# Reshaping a minibinder against a bacterial zinc finger/thioredoxin domain protein

The target was a bacterial zinc finger/thioredoxin putative domain-containing protein, possibly a single domain of it.

Target sequence: MPDKILICQNCKNPFVYSDYEQNLDKRNQKSESIYCPICSSIKASEAKHPPKPIKIPPLSERMK

Starting minibinder: SKEETIERVKRIIKKAKNFIENNKVSEEAKMLFEMHIEMAEELIKILEKGEGDEEEEEFLVIQLNAAGRQLQPIINFAKKELQS

Modelled complex:
Amino acid sequence: MPDKILICQNCKNPFVYSDYEQNLDKRNQKSESIYCPICSSIKASEAKHPPKPIKIPPLSERMK
Amino acid sequence: SKEETIERVKRIIKKAKNFIENNKVSEEAKMLFEMHIEMAEELIKILEKGEGDEEEEEFLVIQLNAAGRQLQPIINFAKKELQS
């Protein structure tokens, strides 16, 4: 499989989706990633440490 | 660990910079390199200051590791472009 350049749906940065990662996802029956490795790692960390009881606005929402 | 991640990412940054210096990379590859190297270098600077609490440092180390791990795929992509 040729390497792909994808655009992260969270941070909009381009990233390489390598032949290795494509084969790994296929073996694990996962769909193509929509997040770059950085955003994917952040989301995995958030799942492990759920949000605090006090509300924290999403970072992307504070651009005013 | 923070220190192990910093050392590992510094090594891959050096590898990536050497690759850029020794090859004519496309503008697309150059943008990918620069974005990830700059992010990784900035994260290292913040972590070396040591001003964050444990939770903040863990978050930064995760980001640093992810940025550093992207550099080898970018090198591989750029190598394949040079062979075309």

Every structure, and every gain, loss or tie in binding, was computed rather than measured.

## 1. L32→F and F59→W

The starting design served as the first reference. Its L32, on helix 2, rested against target P14 and F15, and its F59, on helix 3, against target I42. For the variant enlarging both, binding was expected to be weaker than the reference's. No reliable bound pose emerged. Crowding was a possible cause, but either substitution could have been responsible.

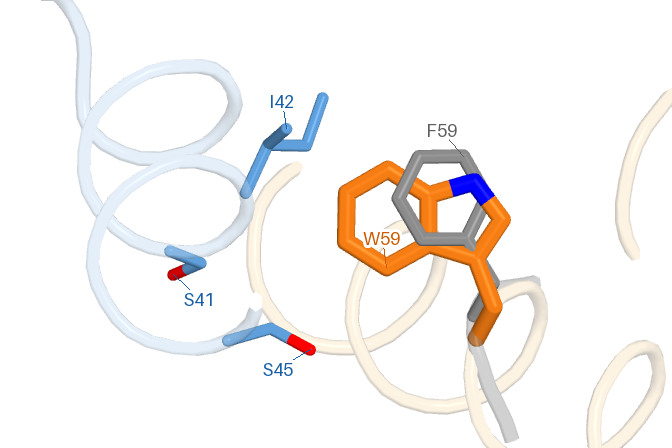
F59→W overlaid on the reference pose near target S41, I42 and S45, with the old side chain gray, the new one orange and target residues blue. Dashes in these pictures mark polar contacts in a single prediction; the text goes by what most predictions agree on, which may be fewer bonds.

## 2. A66→S and Q70→Y

On helix 3, binder A66 sat against target P37 and I38, while Q70 touched P37 and hydrogen-bonded to the backbone of target V16. The variant was predicted to be affinity-lowering, and its placement was uncertain. Serine may have put a hydroxyl against a nonpolar patch, or the rigid tyrosine may have fitted poorly where glutamine could bend.

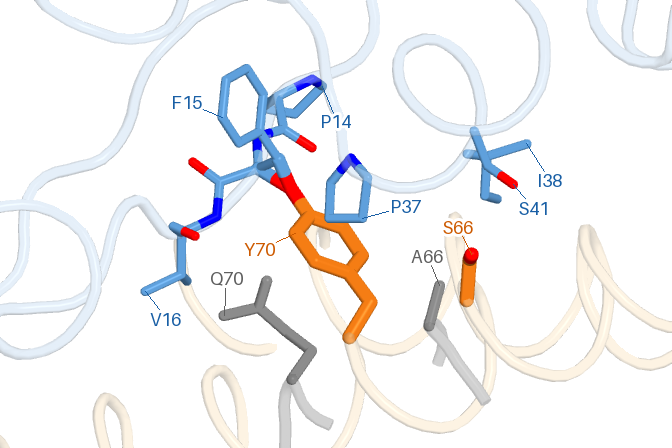
Q70→Y and A66→S among target P14, F15, V16, P37, I38 and S41.

## 3. E28→D and I62→M

Binder E28, on helix 2, grazed target I5, and I62, on helix 3, leaned on target S41. The computed effect on binding was neutral, so the reference stood. D28 settled against I5, while M62 reached target S45 and made a backbone hydrogen bond to S41. These added contacts brought no evident benefit.

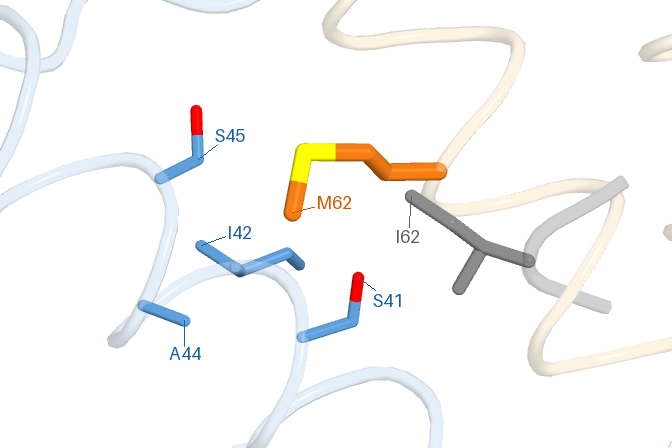
I62→M beside target S41, I42, A44 and S45.

## 4. L32→F and F77→V

Binder L32 lay against target P14 and F15, and F77, on helix 3, covered target I5 and V16. This variant's modelled grip was looser than the reference's, with no dependable pose. A second setback involving F32 cast suspicion on its ring, although the short valine could also have lost nonpolar contact.

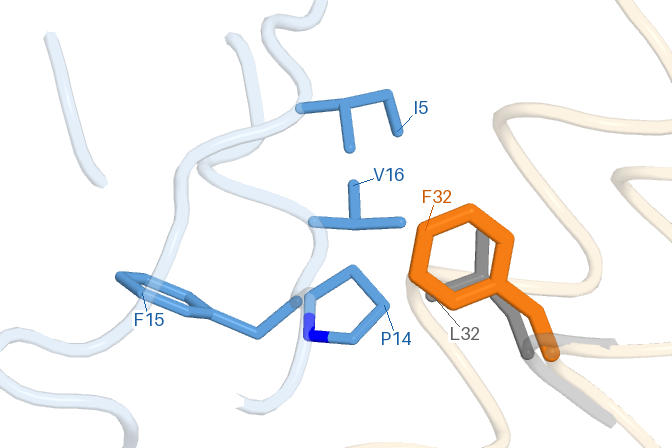
L32→F overlaid on the reference pose near target I5, P14, F15 and V16.

## 5. E28→V, E58→T, I62→T and A66→R

Binder E28 and E58 only brushed target I5 and H49, respectively. Binder I62 met target S41, and A66 faced target P37 and I38. Predicted affinity worsened, and the contacts could not be trusted. A long, charged arginine in a methyl group's place seemed the likeliest problem, though four simultaneous substitutions left that unproven.

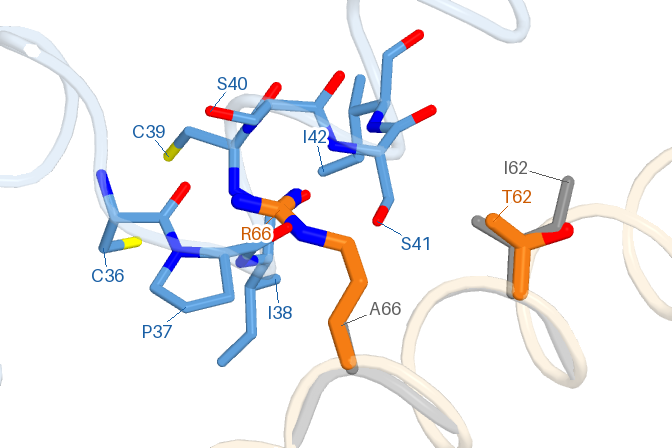
A66→R and I62→T overlaid on the reference pose along target C36 through I42.

## 6. M31→H and L32→F

On helix 2, binder M31 skimmed target P14, next to L32 on target P14 and F15. Binding was expected to fall below the reference's, and no clear pose was found. F32 had now fared poorly with three different partners, suggesting that this site suited leucine better than a larger, flat ring.

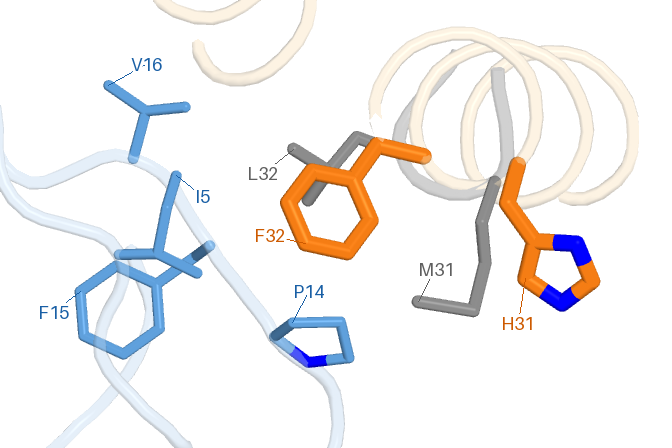
L32→F and M31→H overlaid on the reference pose near target I5, P14, F15 and V16.

## 7. F59→E and F77→L

Two helix 3 rings were replaced: F59, which touched target I42, and F77, which touched target I5 and V16. The variant was predicted to be affinity-preserving and was not kept. E59 barely reached target S45, L77 retained only I5, and binder E28 gained contact with I5. Apparently neither ring was indispensable.

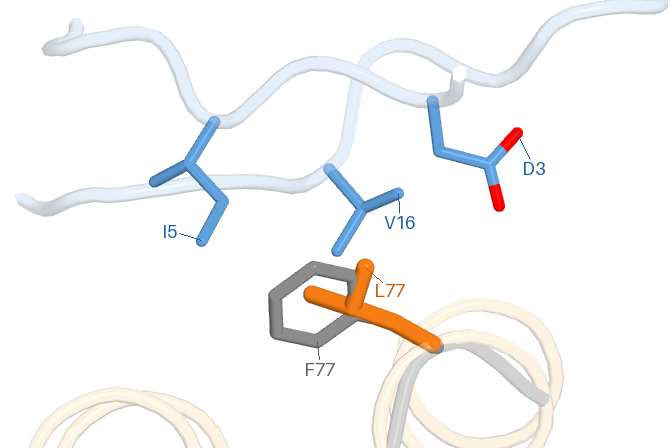
F77→L near target D3, I5 and V16, with the reference overlaid on the new pose.

## 8. M31→Y and Q70→M

Binder M31 lightly touched target P14, while Q70 contacted target P37 and bonded to the target V16 backbone. The modelled effect was neutral, leaving the reference in place. Y31 pressed against P14, and M70 against P37 and target I38. Binder H36 gained a hydrogen bond to the P14 backbone, while binder M39 left I38. The new interactions may have offset the loss of glutamine's hydrogen bond.

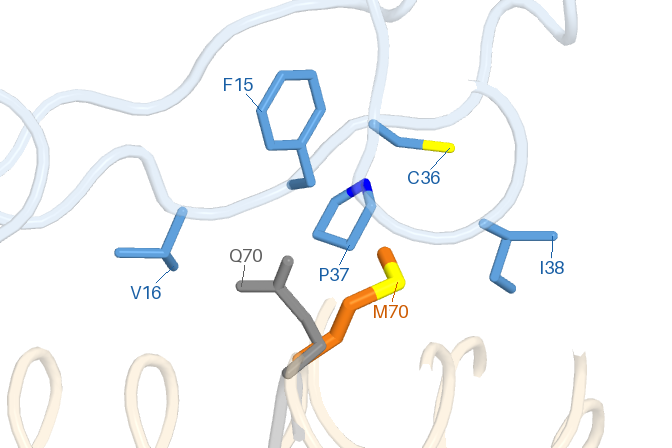
Q70→M among target F15, V16, C36, P37 and I38.

## 9. E28→R and A66→R

Arginine replaced both binder E28, at the edge of target I5, and A66, against target P37 and I38. The variant's predicted hold was looser, and its pose unresolved. Since position 28 had accepted an earlier substitution, the recurrence of R66 suggested too little room for bulk and charge at 66.

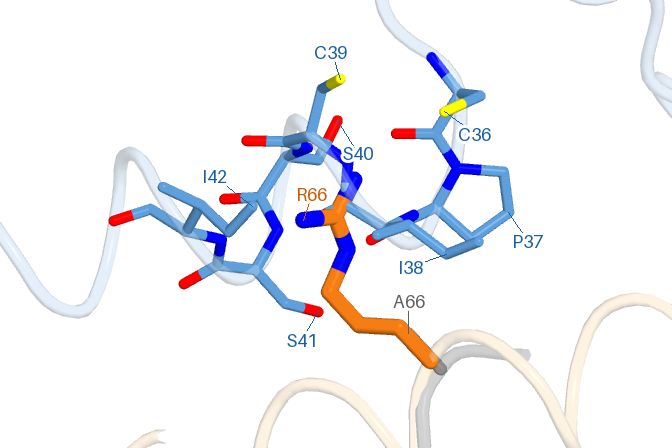
A66→R overlaid on the reference pose along target C36 through I42.

## 10. E28→K, A67→L, I74→T and K80→R

Binder E28 and I74 made glancing contact with target I5 and V16, respectively. On helix 3, A67 met target I38, and K80 lay against target D3 in a salt bridge. Computed affinity was maintained, and the reference stayed.

The binder shifted. L67 touched target I38 and L59, R80 kept the salt bridge, and K28 and T74 remained marginal. Binder M39 traded I38 for target M63, binder L43 reached target L59, and binder E42 formed a salt bridge with target R62. The rearranged interface seemed to be an even exchange.

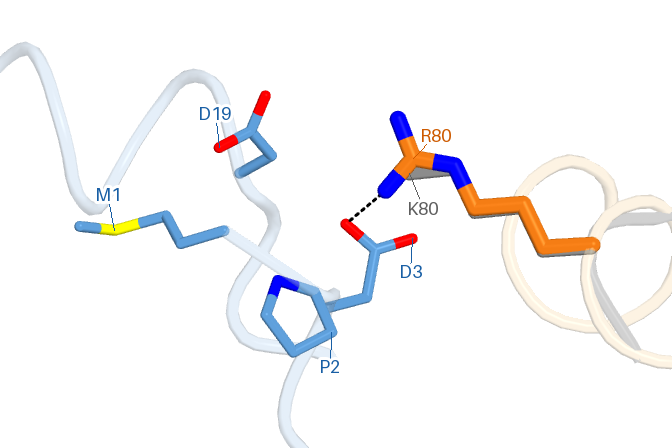
K80→R near target M1, P2, D3 and D19, with the reference overlaid on the new pose.

## 11. E28→D, E55→K, Q63→R and K80→Y

Binder E28 grazed target I5. On helix 3, E55 and K80 formed salt bridges with target K52 and D3, respectively, and Q63 lay across target I38 and I42. Weaker binding was expected for this variant, which had no credible pose. Removing both charge pairs could have hurt, as could placing arginine against two isoleucines.

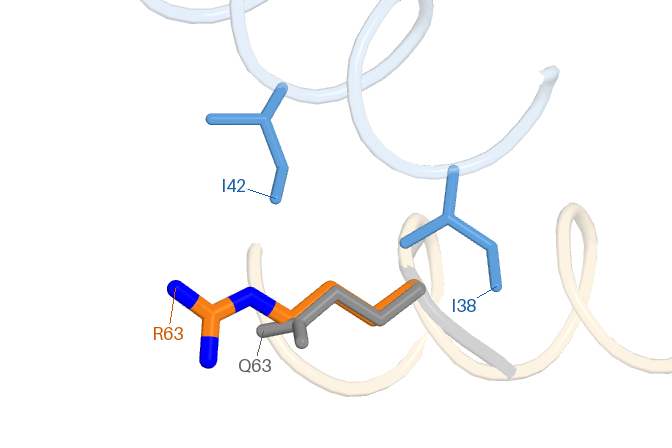
Q63→R overlaid on the reference pose beside target I38 and I42.

## 12. K15→F, H36→Y, Q63→I and N76→V

Binder K15, on helix 1, and N76, on helix 3, had no consistent target contact. H36, on helix 2, brushed target P14 and I38, and Q63 rested on target I38 and I42. The combination was predicted to lower affinity. Without a trustworthy pose the cause stayed open, though a second setback on replacing Q63 hinted that glutamine suited that site.

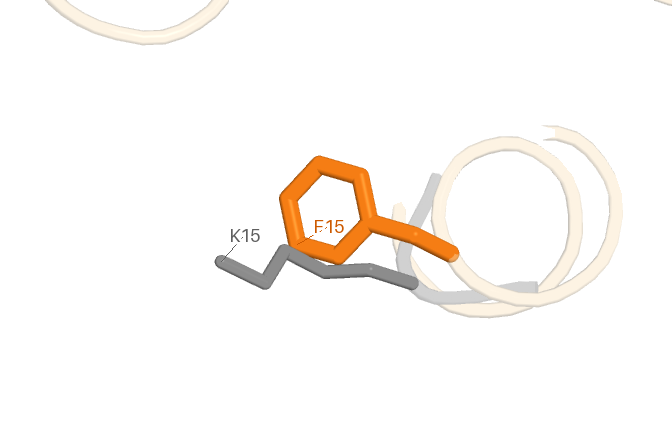
K15→F overlaid on the reference pose, with no target residue close enough to draw.

## 13. M39→L and P73→A

Binder M39, on helix 2, touched target I38, and P73, within helix 3, touched target V16. The predicted effect on binding was favorable, and this variant became the reference.

L39 kept I38 and added target L59, while A73 kept V16. Binder Q70 gained target F15, and binder F77 gained target D3. Proline lacks the backbone NH that helices use for hydrogen bonding, so alanine may have steadied helix 3 and seated its neighbors better. Leucine's packing could equally have contributed.

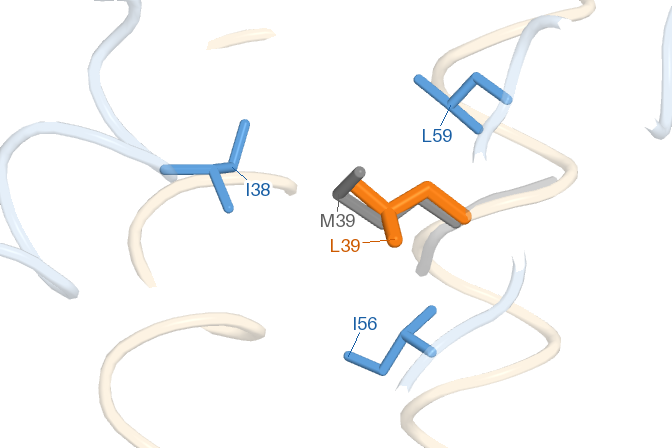
M39→L near target I38, I56 and L59, with the earlier binder overlaid on the new pose.

## 14. F59→Y and A73→R

In the new reference, binder F59 contacted target I42 and S45, and A73 contacted target V16. The variant's modelled grip was looser than before. Yet Y59 added target P51 and P53, R73 added a salt bridge with target E21, and binder L39 reached target I56. The contacts did not explain the decline.

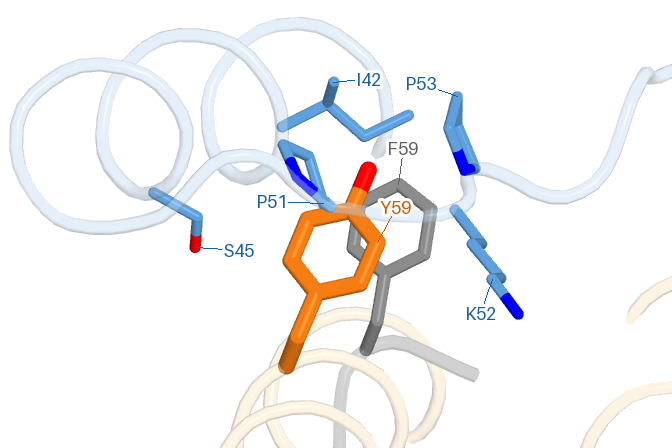
F59→Y among target I42, S45, P51, K52 and P53.

## 15. M35→I and L43→R

On helix 2, binder M35 touched target N13, P14, L59 and M63, and L43 touched target I56. Predicted affinity improved, and both substitutions were carried forward.

I35 retained just N13 and P14, R43 lay against target I38, and binder H36 gained a hydrogen bond to the P14 backbone. Together, the substitutions may have seated helix 2 better on the P14 and I38 surface, at little cost from giving up contacts near the target's C-terminus.

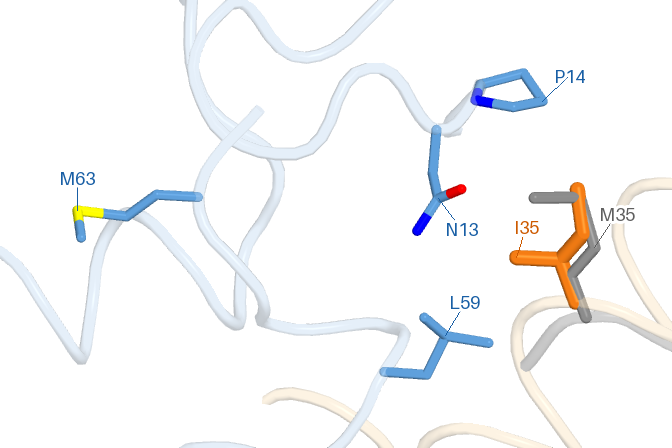
M35→I near target N13, P14, L59 and M63.

## 16. F59→I and Q70→N

Binder F59 covered target I42 and S45. Binder Q70 touched target F15, V16 and P37 and hydrogen-bonded to the V16 backbone. Binding was expected to be weaker than the reference's.

I59 only grazed S45, and N70 kept only P37. Binder I74 lost V16 and binder F77 lost target D3, although binder E55 gained a salt bridge with target K52. Asparagine, one methylene shorter than glutamine, probably could neither reach the backbone nor compensate through packing as methionine had. The smaller residue at 59 may have added to the loss.

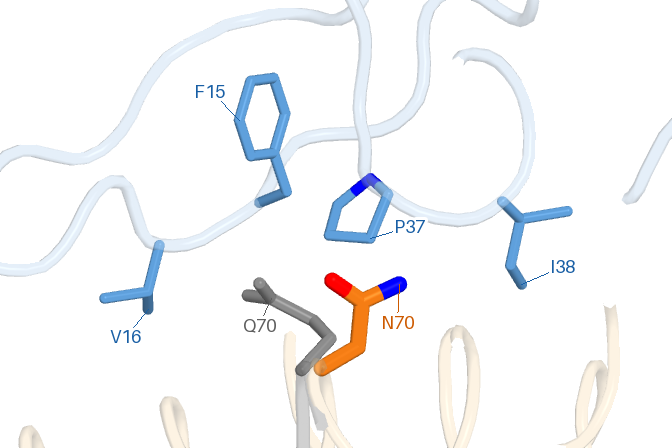
Q70→N beside target F15, V16, P37 and I38.

## 17. H36→Y and E42→R

On helix 2, binder H36 hydrogen-bonded to the target P14 backbone, while E42 had no lasting target contact. The variant was predicted to be affinity-enhancing and became the reference.

Y36 kept the hydrogen bond and added packing against target F15 and I38, while R42 stayed unengaged. Binder L32, R43 and I74 lost their packing on target I5, I38 and V16, respectively. Tyrosine's ability to both bond and pack offered a plausible explanation, though the charge reversal at 42 could have helped. Y36 had also appeared in variant 12, whose setback therefore probably reflected its other substitutions or the earlier background.

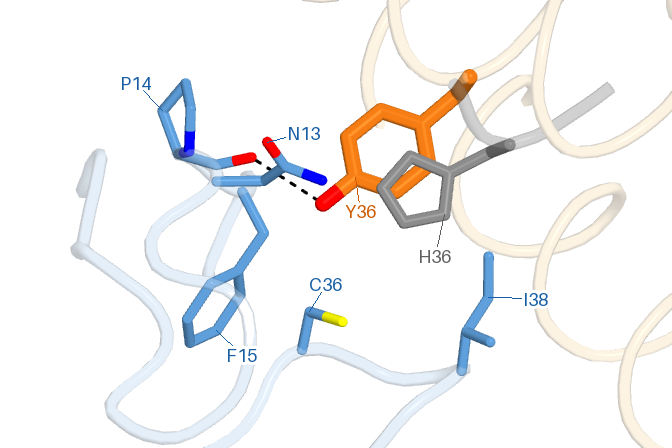
H36→Y among target N13, P14, F15, C36 and I38.

## 18. E4→R, E27→S, E58→Q and I62→D

Binder E4, E27 and E58, on helices 1, 2 and 3, made no persistent target contact, and I62 only skimmed target S41 and S45. The computed effect on binding was favorable, and all four substitutions were kept.

R4, S27 and Q58 remained off the interface, and D62 was as marginal as its predecessor. The contacts therefore offered no explanation. The binder's reduced negative charge might have mattered.

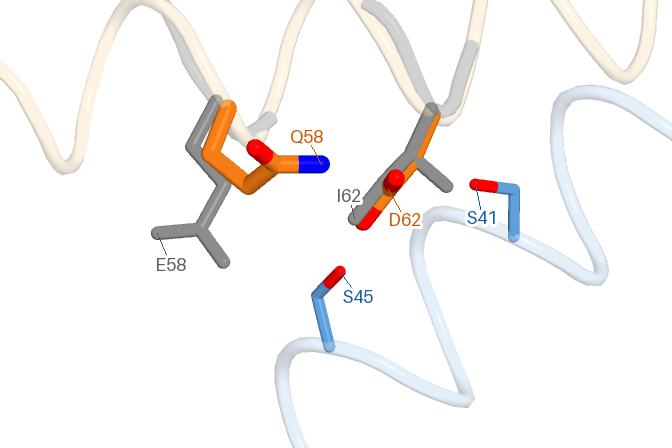
I62→D and E58→Q with target S41 and S45.

## 19. R43→L and A73→R

Binder R43 by now only brushed target I38, while A73 rested on target V16. The variant's predicted grip was looser, so the reference was retained.

L43 had no stable contact, and R73 kept V16 and again paired with target E21. Both R73 variants had lost ground, suggesting that the salt bridge did not repay the cost of ordering and desolvating arginine. That substitution was never tested alone, however, and losing R43 could also have mattered.

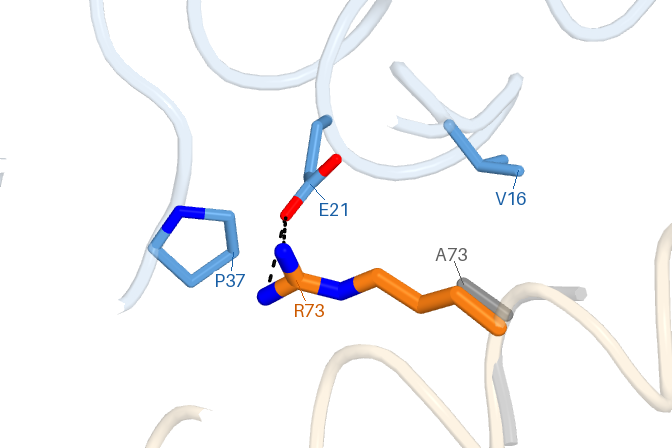
A73→R near target V16, E21 and P37.

## What the predictions favored

Variant 18 was the best design overall, with far better predicted binding than the start. It carried E4→R, E27→S, M35→I, H36→Y, M39→L, E42→R, L43→R, E58→Q, I62→D and P73→A.

Final minibinder: SKERTIERVKRIIKKAKNFIENNKVSSEAKMLFEIYIELAERRIKILEKGEGDEEEEQFLVDQLNAAGRQLQAIINFAKKELQS

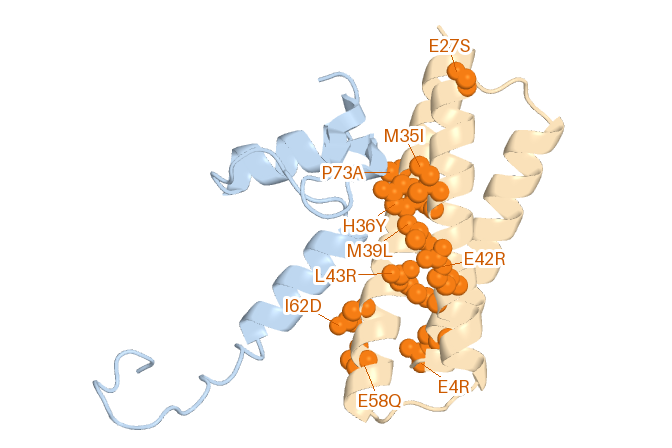
The final complex, with the target pale blue, the binder pale orange and side chains that differ from the start as orange spheres.

The confidently modelled interface used two binder helices to cover a largely nonpolar surface around target P14, F15, V16, P37, I38 and I42. On helix 2, the predictions favored medium aliphatic side chains: L32 and I35 around target P14, and L39 on target I38. Between them, binder Y36 supplied both ring packing and a hydrogen bond to the target backbone.

On helix 3, they favored alanine at 66 and 73, glutamine at 63 across the target's two isoleucines, and enough reach at 70, where glutamine bonded to the target V16 backbone and methionine was tolerated. Binder F59, A67 and F77 added packing but accepted some replacements, and either lysine or arginine at 80 paired with target D3.

The predictions disfavored variants with phenylalanine at binder position 32, arginine or isoleucine at 63, serine or arginine at 66, asparagine or tyrosine at 70, or arginine at 73, although each came with other substitutions. Overall, they favored a close fit on the central nonpolar surface over extra contacts at its edges.